A nanobody against a PepSY domain-containing protein

The nanobody covers a surface of the PepSY domain-containing protein made mostly of strands, together with adjoining loops and the end of the chain. Small and hydrophobic residues lie there alongside polar and charged ones. All structures here are computed rather than measured, and so is each outcome, which reports how a structure prediction model scores the variant's interface.

Target sequence: MKKRYLLIIPVTIALLYISKDRMSMKHPKKVLDQTKQAYKDVTGSAINYTPEKIHKFGSITHVYRGMINTKTSTYEFIADCYSGELIDVFEIQPL

Starting nanobody: EVQLVESGGGLVQPGGSLTLSCAASGFTSIPIFMAWYRQAPGKKRELVAGIFSDLSTLYMDSVKGRFTISRDNAKNSVYLQMNSLRAEDTAVYYCAALWYSSGERYYYWGQGTLVTVSS

Structure prediction before any mutation:
């Protein structure tokens, strides 16, 4: 009797974890489109569709890395896969 | 020491083609992003095309459909195939690489190769 309950609990927790993870991650195209709204005169953009894992604030965070090209500058951005919020932005300075 | 060495520039007629190559050396891991920039006289250096290590690409609008960027991760090389060249494509073309090593961010430039499109 007790073995049945223990087995059910681990399986249920695993199913909820997998379901939560799937439902919360934004599509890379949506994240790119969201990020582009912060820039004027975008002349090109790209996002890496393969999420990367980083360690931040004592936890694993999944991010997308992308590039925004404007008339004046090129930017590298790193965005949270779940919220789409920018974690880092770097302006690429020409020589 | 990291080096980026461009080649393949030259004089070409309008409508012609050139292939630019950039050989990267001195990296202990592949750069996350490699790119071609260009600088025409009196203008700022501008991104022409870029490619991530997963082969995702970016092009400026004016070269889309005419230029193709590619990379060979095993050789740390990046290439720019330029077709249907126009006079406004005349510039010095620079290879660039974005590299992360031990959490540090590095951005490297080559010395440039001249492309002249003229009759």
């Amino acid at each position: 009797m007790k073995k049945r309950y223990l087995l059910i609990i681990p399986v249920t927790i695993a199913l909820l974890y997998i379901s939560k993870d799937r439902m919360s991650m934004k599509h890379p195209k949506k994240v790119l489109d969201q990020t582009k709204q912060a820039y004027k005169d975008v002349t090109g953009s790209a996002i890496n569709y393969t999420p990367e894992k980083i360690h931040k604030f004592g936890s694993i965070t999944h991010v997308y890395r992308g590039m925004i090209n404007t008339k004046t500058s090129t930017y590298e951005f790193i965005a949270d896969c779940y919220s789409g919020e920018l974690i880092d932005v770097f302006e690429i300075q020409p020589l | 020491e990291v080096q980026l060495v461009e080649s393949g520039g030259g004089l070409v007629q309008p409508g012609g083609s050139l292939t630019l190559s950039c050989a990267a050396s001195g990296f202990t891991s592949i750069p996350i992003f490699m790119a071609w920039y260009r600088q025409a006289p009196g203008k700022k250096r501008e991104l022409v095309a870029g490619i991530f290590s997963d082969l995702s690409t970016l092009y400026m609008d004016s070269v889309k459909g005419r230029f193709t960027i590619s990379r060979d991760n095993a050789k740390n090389s990046v290439y720019l195939q330029m077709n249907s060249l126009r006079a406004e494509d005349t510039a010095v073309y620079y290879c660039a690489a974005l590299w992360y090593s031990s959490g540090e961010r590095y951005y490297y430039w080559g010395q440039g190769t001249l492309v002249t499109v003229s009759s």

Numbering runs sequentially along each chain, with no antibody scheme applied. Residues belong to the binder unless marked as the target's.

At the start, F33 in CDR1 and F52 and L58 in CDR2 gather around target M67. CDR3 covers target E76, F90 and I92, while framework residues R45 and W109 meet target P94 and L95. The starting design is the first running best, and each trial is made on the running best and compared with it.

Trial 1. What happens when CDR2 takes F52S and L58P together?

Result: The variant scores far below the running best. F52 lies against target A46, R65, G66 and M67, and L58 against target G44, S45, A46 and M67. The variant cannot be placed reliably, so its contacts are unknown. Serine gives up a broad ring and proline restricts the backbone, and either could be responsible.

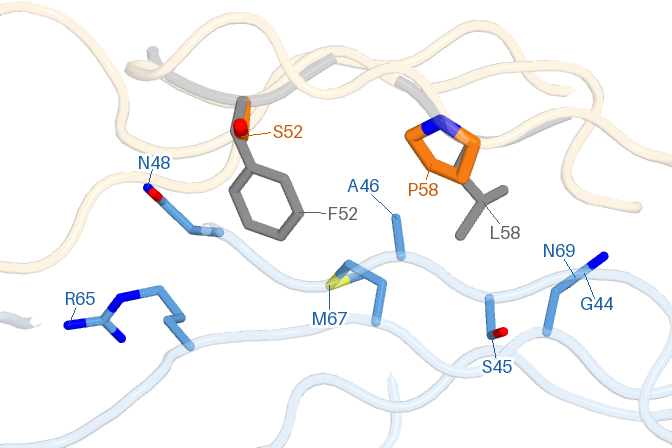
F52S and L58P, overlaid on the earlier design's pose near target G44, A46, R65 and M67, with old side chains gray, new ones orange and target residues blue. Dashes in these pictures mark polar contacts in a single prediction; only those that persist from model to model count as bonds in the text.

Trial 2. How does L98N, in CDR3, compare?

Result: It is inferior by the score. Leucine rests against target E76, whereas asparagine only grazes it, and R105 now sits near the like charge of target R65. Lost packing and some repulsion are plausible causes.

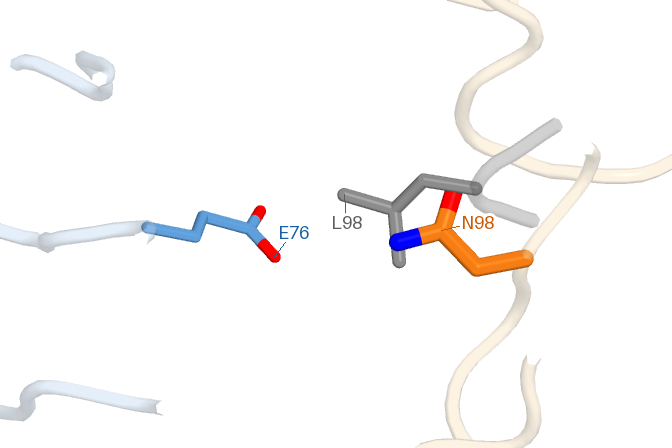
L98N beside target E76.

Trial 3. Do the CDR2 changes F52V and D54Q help or hurt?

Result: They are expected to hurt. Beforehand, F52 covers the patch around target G66 and D54 touches target N48; afterward, the model gives no dependable arrangement. Valine is hydrophobic but may be too short to replace the ring, though its effect cannot be separated from glutamine's.

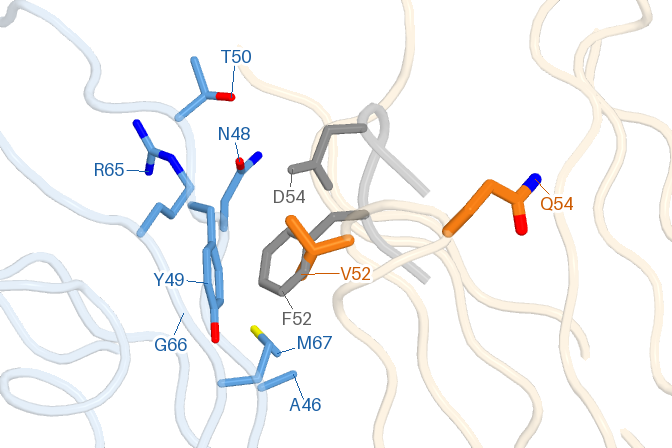
F52V and D54Q with target A46, N48, R65 and M67.

Trial 4. What does F52H do on its own?

Result: It scores far below the running best. Phenylalanine's packing on target A46, R65, G66 and M67 gives way to an uncertain pose. Histidine is also a flat ring, but smaller and more polar, which suggests that this patch favors a nonpolar face.

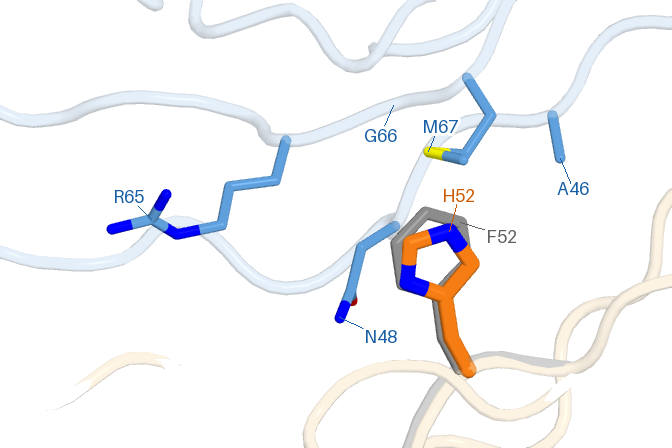
F52H among target A46, N48, R65, G66 and M67.

Trial 5. How does the design fare with F33V in CDR1 and D54S in CDR2?

Result: The pair is expected to hurt greatly. The original residues contact target M67 and N48 respectively, and the variant has no trustworthy placement. A smaller side chain at 33 may leave the methionine poorly covered, but neither change is tested alone.

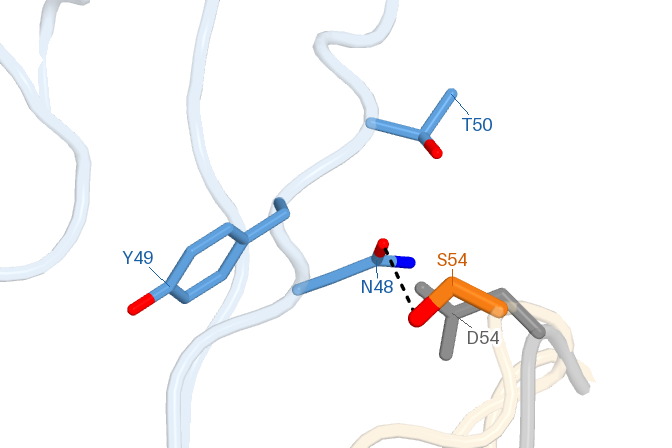
D54S near target N48, Y49 and T50.

Trial 6. What follows from S53N and L55G in CDR2?

Result: This variant scores above the running best and replaces it, so both changes carry forward. Neither S53 nor L55 holds a steady contact, but N53 forms a hydrogen bond to target N48, presumably because its amide reaches farther than serine's hydroxyl. G55 makes no steady contact either, though glycine could ease the loop's turn. The credit may belong to either or both.

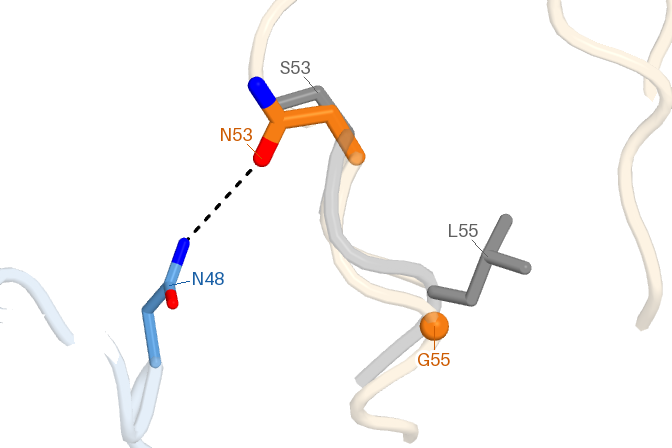
S53N and L55G with target N48.

Trial 7. Where do I32H in CDR1 and R105L in CDR3 leave the design?

Result: It is far inferior by the score. H32 keeps isoleucine's contact with target R65 and adds packing and a hydrogen bond to target E76. L105 lies against target E76, F90 and I92, but cannot make arginine's salt bridge to that glutamate. Nearby, L98 shifts from target E76 to target I92. The lost charge pair may outweigh the new contacts, although histidine could share the blame.

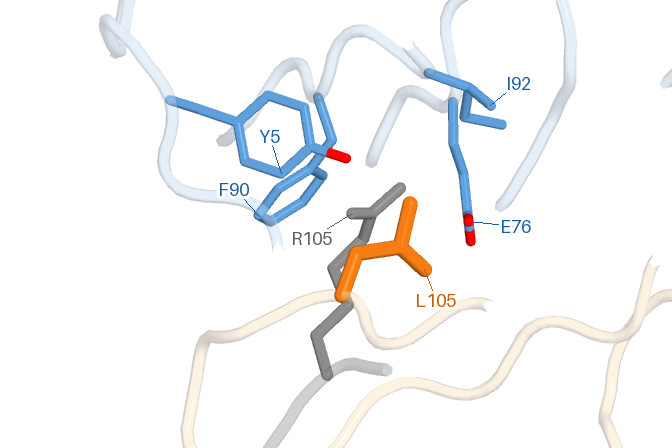
R105L with target E76, F90 and I92.

Trial 8. What is the effect of N53Y in CDR2?

Result: The score falls far below that of the running best. Tyrosine loses the hydrogen bond to target N48 and finds no lasting partner. D54 also comes off target N48, and S56 loses its hydrogen bond to the backbone of target I47. The bulky ring seems to unsettle this whole stretch of the loop.

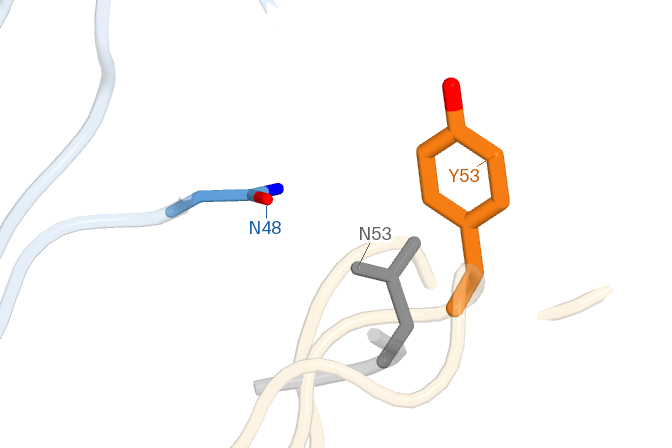
N53Y beside target N48.

Trial 9. How does F52H fare with N53 and G55 now in place?

Result: Again it is expected to hurt badly. In this running best, F52 reaches target I47 and N48 as well as its earlier partners, while the histidine variant cannot be positioned with confidence. The altered loop apparently does not compensate for a more polar ring.

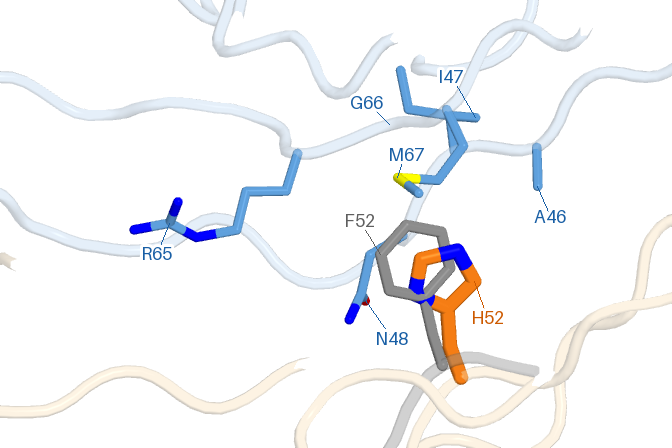
F52H with target A46, I47, N48, R65, G66 and M67.

Trial 10. Does R105F, in CDR3, score above or below the running best?

Result: It scores far below. Arginine pairs with target E76 and leans on target F90; with phenylalanine, no reliable pose emerges. A ring might suit the aromatic neighbor, but it offers the glutamate no opposite charge. This single change supports the inference that the salt bridge matters.

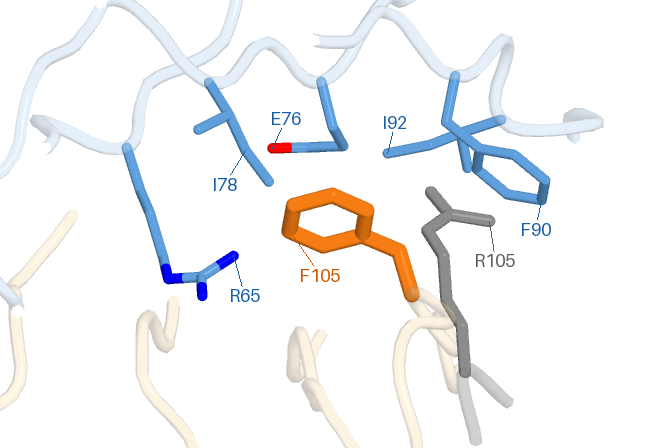
R105F near target R65, E76, F90 and I92.

Trial 11. What comes of Y59S in CDR2 with L98R in CDR3?

Result: The combination is inferior by the score. Position 59 only brushes target T43 and G44 with either side chain. R98 keeps leucine's contact with target E76 and forms a salt bridge to it, but R105 loses its own, and R98 lies close to the positive target R65. The new arginine appears to compete for a partner that is already taken.

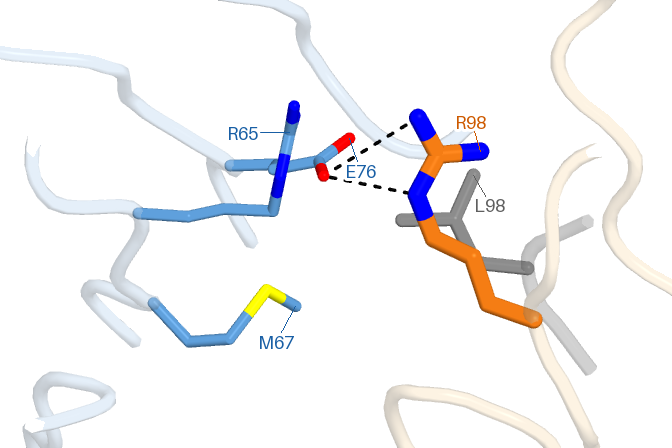
L98R with target R65, M67 and E76.

Trial 12. How do F33E in CDR1 and T57E in CDR2 affect the design?

Result: Together they are expected to hurt severely. F33 sits against target M67, while T57 has only marginal contact with target S45 and A46. The variant's placement is uncertain. A carboxylate is a poor match for methionine, making F33E a reasonable suspect, but the trial does not isolate it.

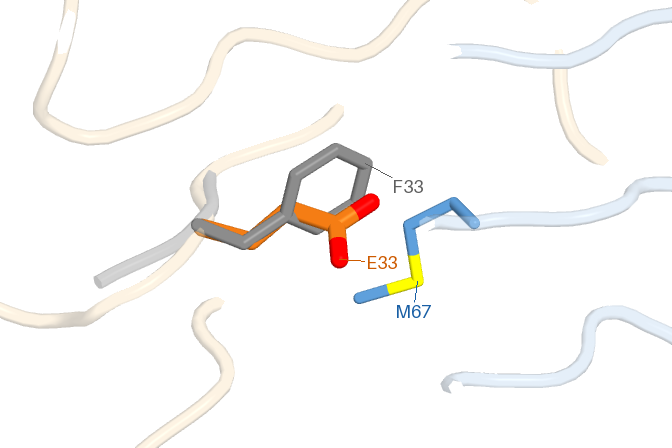
F33E, overlaid on the earlier design's pose, beside target M67.

Trial 13. What happens with Y100D and Y107D in CDR3?

Result: The variant scores far below the running best. Y100 packs against and hydrogen bonds to target R65 and E76, whereas D100 makes only a salt bridge to target R65. Y107 covers target I92, a contact that D107 loses. Reduced packing and added negative charge around target E76 could both contribute.

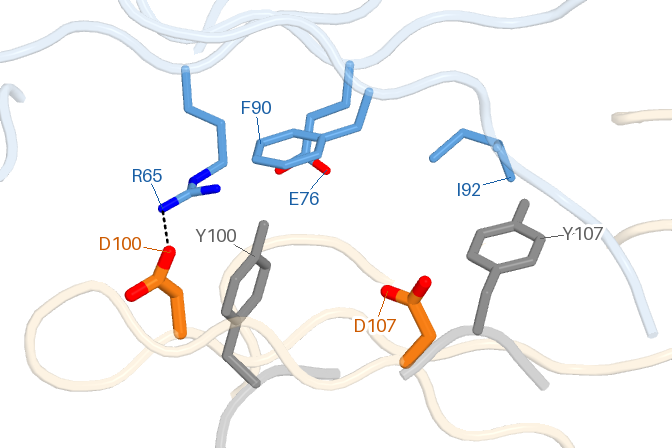
Y100D and Y107D with target R65, E76, F90 and I92.

Trial 14. How does F52I in CDR2 fare alongside R105F in CDR3?

Result: By the score, it is far inferior. The changes remove both the ring over target G66 and M67 and the charge that pairs with target E76, and the model settles on no convincing pose. R105F is already very costly alone, so this says little about isoleucine.

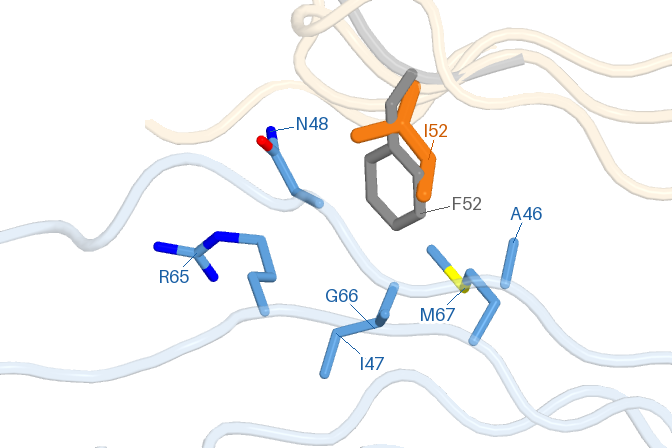
F52I, overlaid on the earlier design's pose, among target A46, N48, R65 and M67.

Trial 15. What does the charge reversal D54K do in CDR2?

Result: It is expected to help, and the variant becomes the running best. Aspartate touches target N48 and hydrogen bonds to the backbone of target Y49. Lysine gives up that bond but lies along target N48 and T50. Its longer chain or the removal of negative charge may be useful, but the contacts do not settle which.

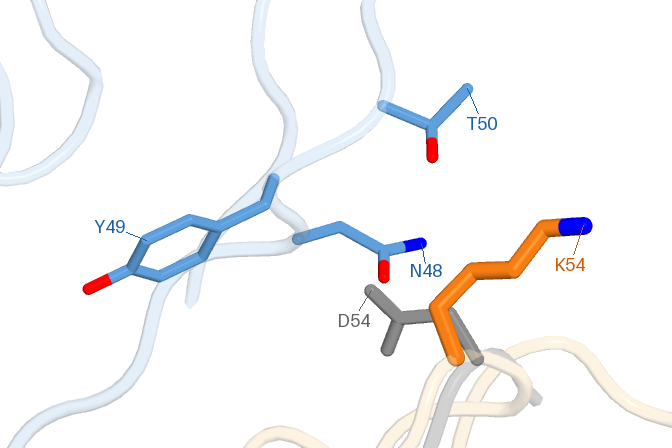
D54K with target N48, Y49 and T50.

Trial 16. How do K54G in CDR2 and Y100V in CDR3 compare?

Result: The variant is superior by the score, and both changes carry forward. G54 retains only a light touch on target N48. V100 skims target E52 and R65, giving up tyrosine's hydrogen bonds to target R65 and E76. Elsewhere, I32 gains packing on target E52, framework Y37 loses a hydrogen bond to target T74, and R105 lies near target R65. These contacts are mostly losses and do not readily explain the gain.

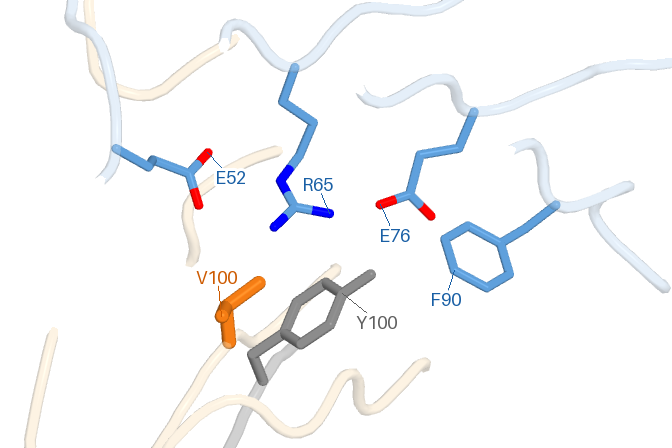
Y100V near target E52, R65, E76 and F90.

Trial 17. What is the outcome of I32K in CDR1 with R105L in CDR3?

Result: It scores far below the running best. I32 rests on target E52 and R65, and R105 pairs with target E76; the variant is too uncertain to show what replaces them. Lysine could be repelled by target R65, and leucine cannot form the salt bridge. Every tested replacement of R105 accompanies a large drop.

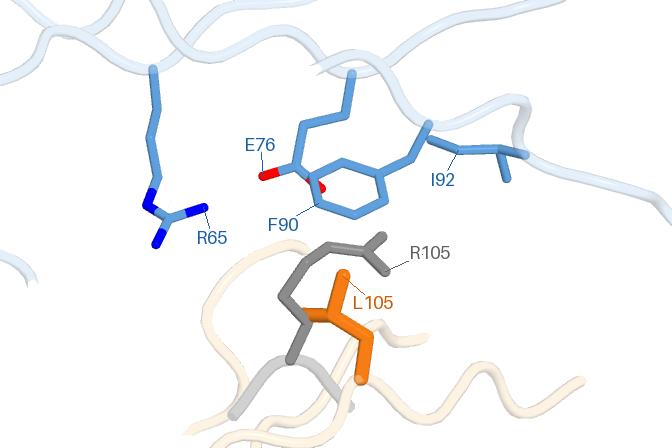
R105L with target R65, E76, F90 and I92.

Trial 18. Do F52T and N53S in CDR2 help or hurt?

Result: They are expected to hurt greatly. T52 touches and hydrogen bonds to target N48 but abandons the rest of phenylalanine's patch. S53 hardly reaches target N48, losing asparagine's hydrogen bond, and I32 comes away from target E52. The new polar contact probably cannot repay these combined losses.

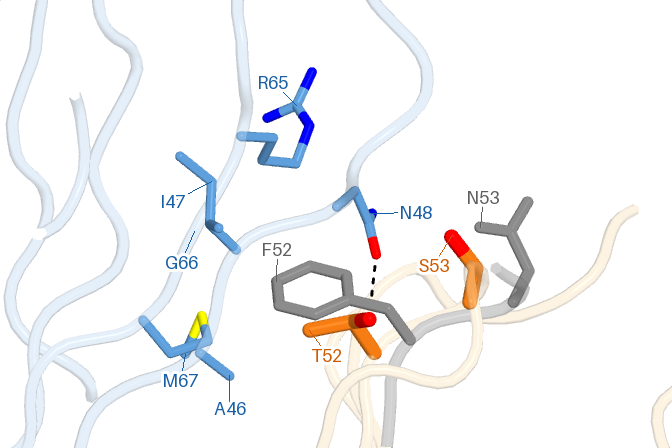
F52T and N53S with target A46, I47, N48, R65, G66 and M67.

The best design overall comes from trial 16. It differs from the start by S53N, D54G, L55G and Y100V, scores far above it, and has a confidently predicted interface.

Final nanobody: EVQLVESGGGLVQPGGSLTLSCAASGFTSIPIFMAWYRQAPGKKRELVAGIFNGGSTLYMDSVKGRFTISRDNAKNSVYLQMNSLRAEDTAVYYCAALWVSSGERYYYWGQGTLVTVSS

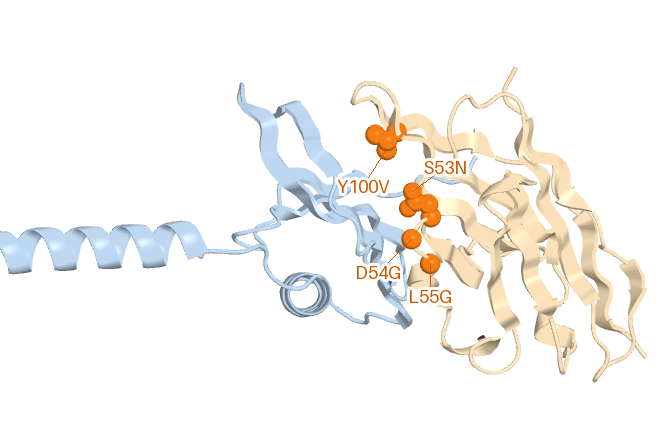
The whole final complex, with the target pale blue, the binder pale orange and side chains that differ from the start as orange spheres.

The predictions favor a large nonpolar ring at binder position 52, spanning target A46 to N48 and target R65 to M67, and an arginine at 105 to pair with target E76. They also favor asparagine at 53, hydrogen bonded to target N48, and leucine at 98 against target E76. F33 on target M67, L58 on target G44 to A46, and Y107 on target I92 appear worth keeping, as does I32 on target E52 and R65, although the evidence for each comes from paired changes. Framework R45 and W109 cover the end of the target chain but are untested.

Small residues are accommodated at 54, 55 and 100, where the best design has glycine, glycine and valine. The predictions argue against smaller or more polar residues at 52, a bulky ring at 53, hydrophobic replacements at 105 and, less certainly, a competing arginine at 98 or acidic residues in place of the aromatics facing target M67 and I92.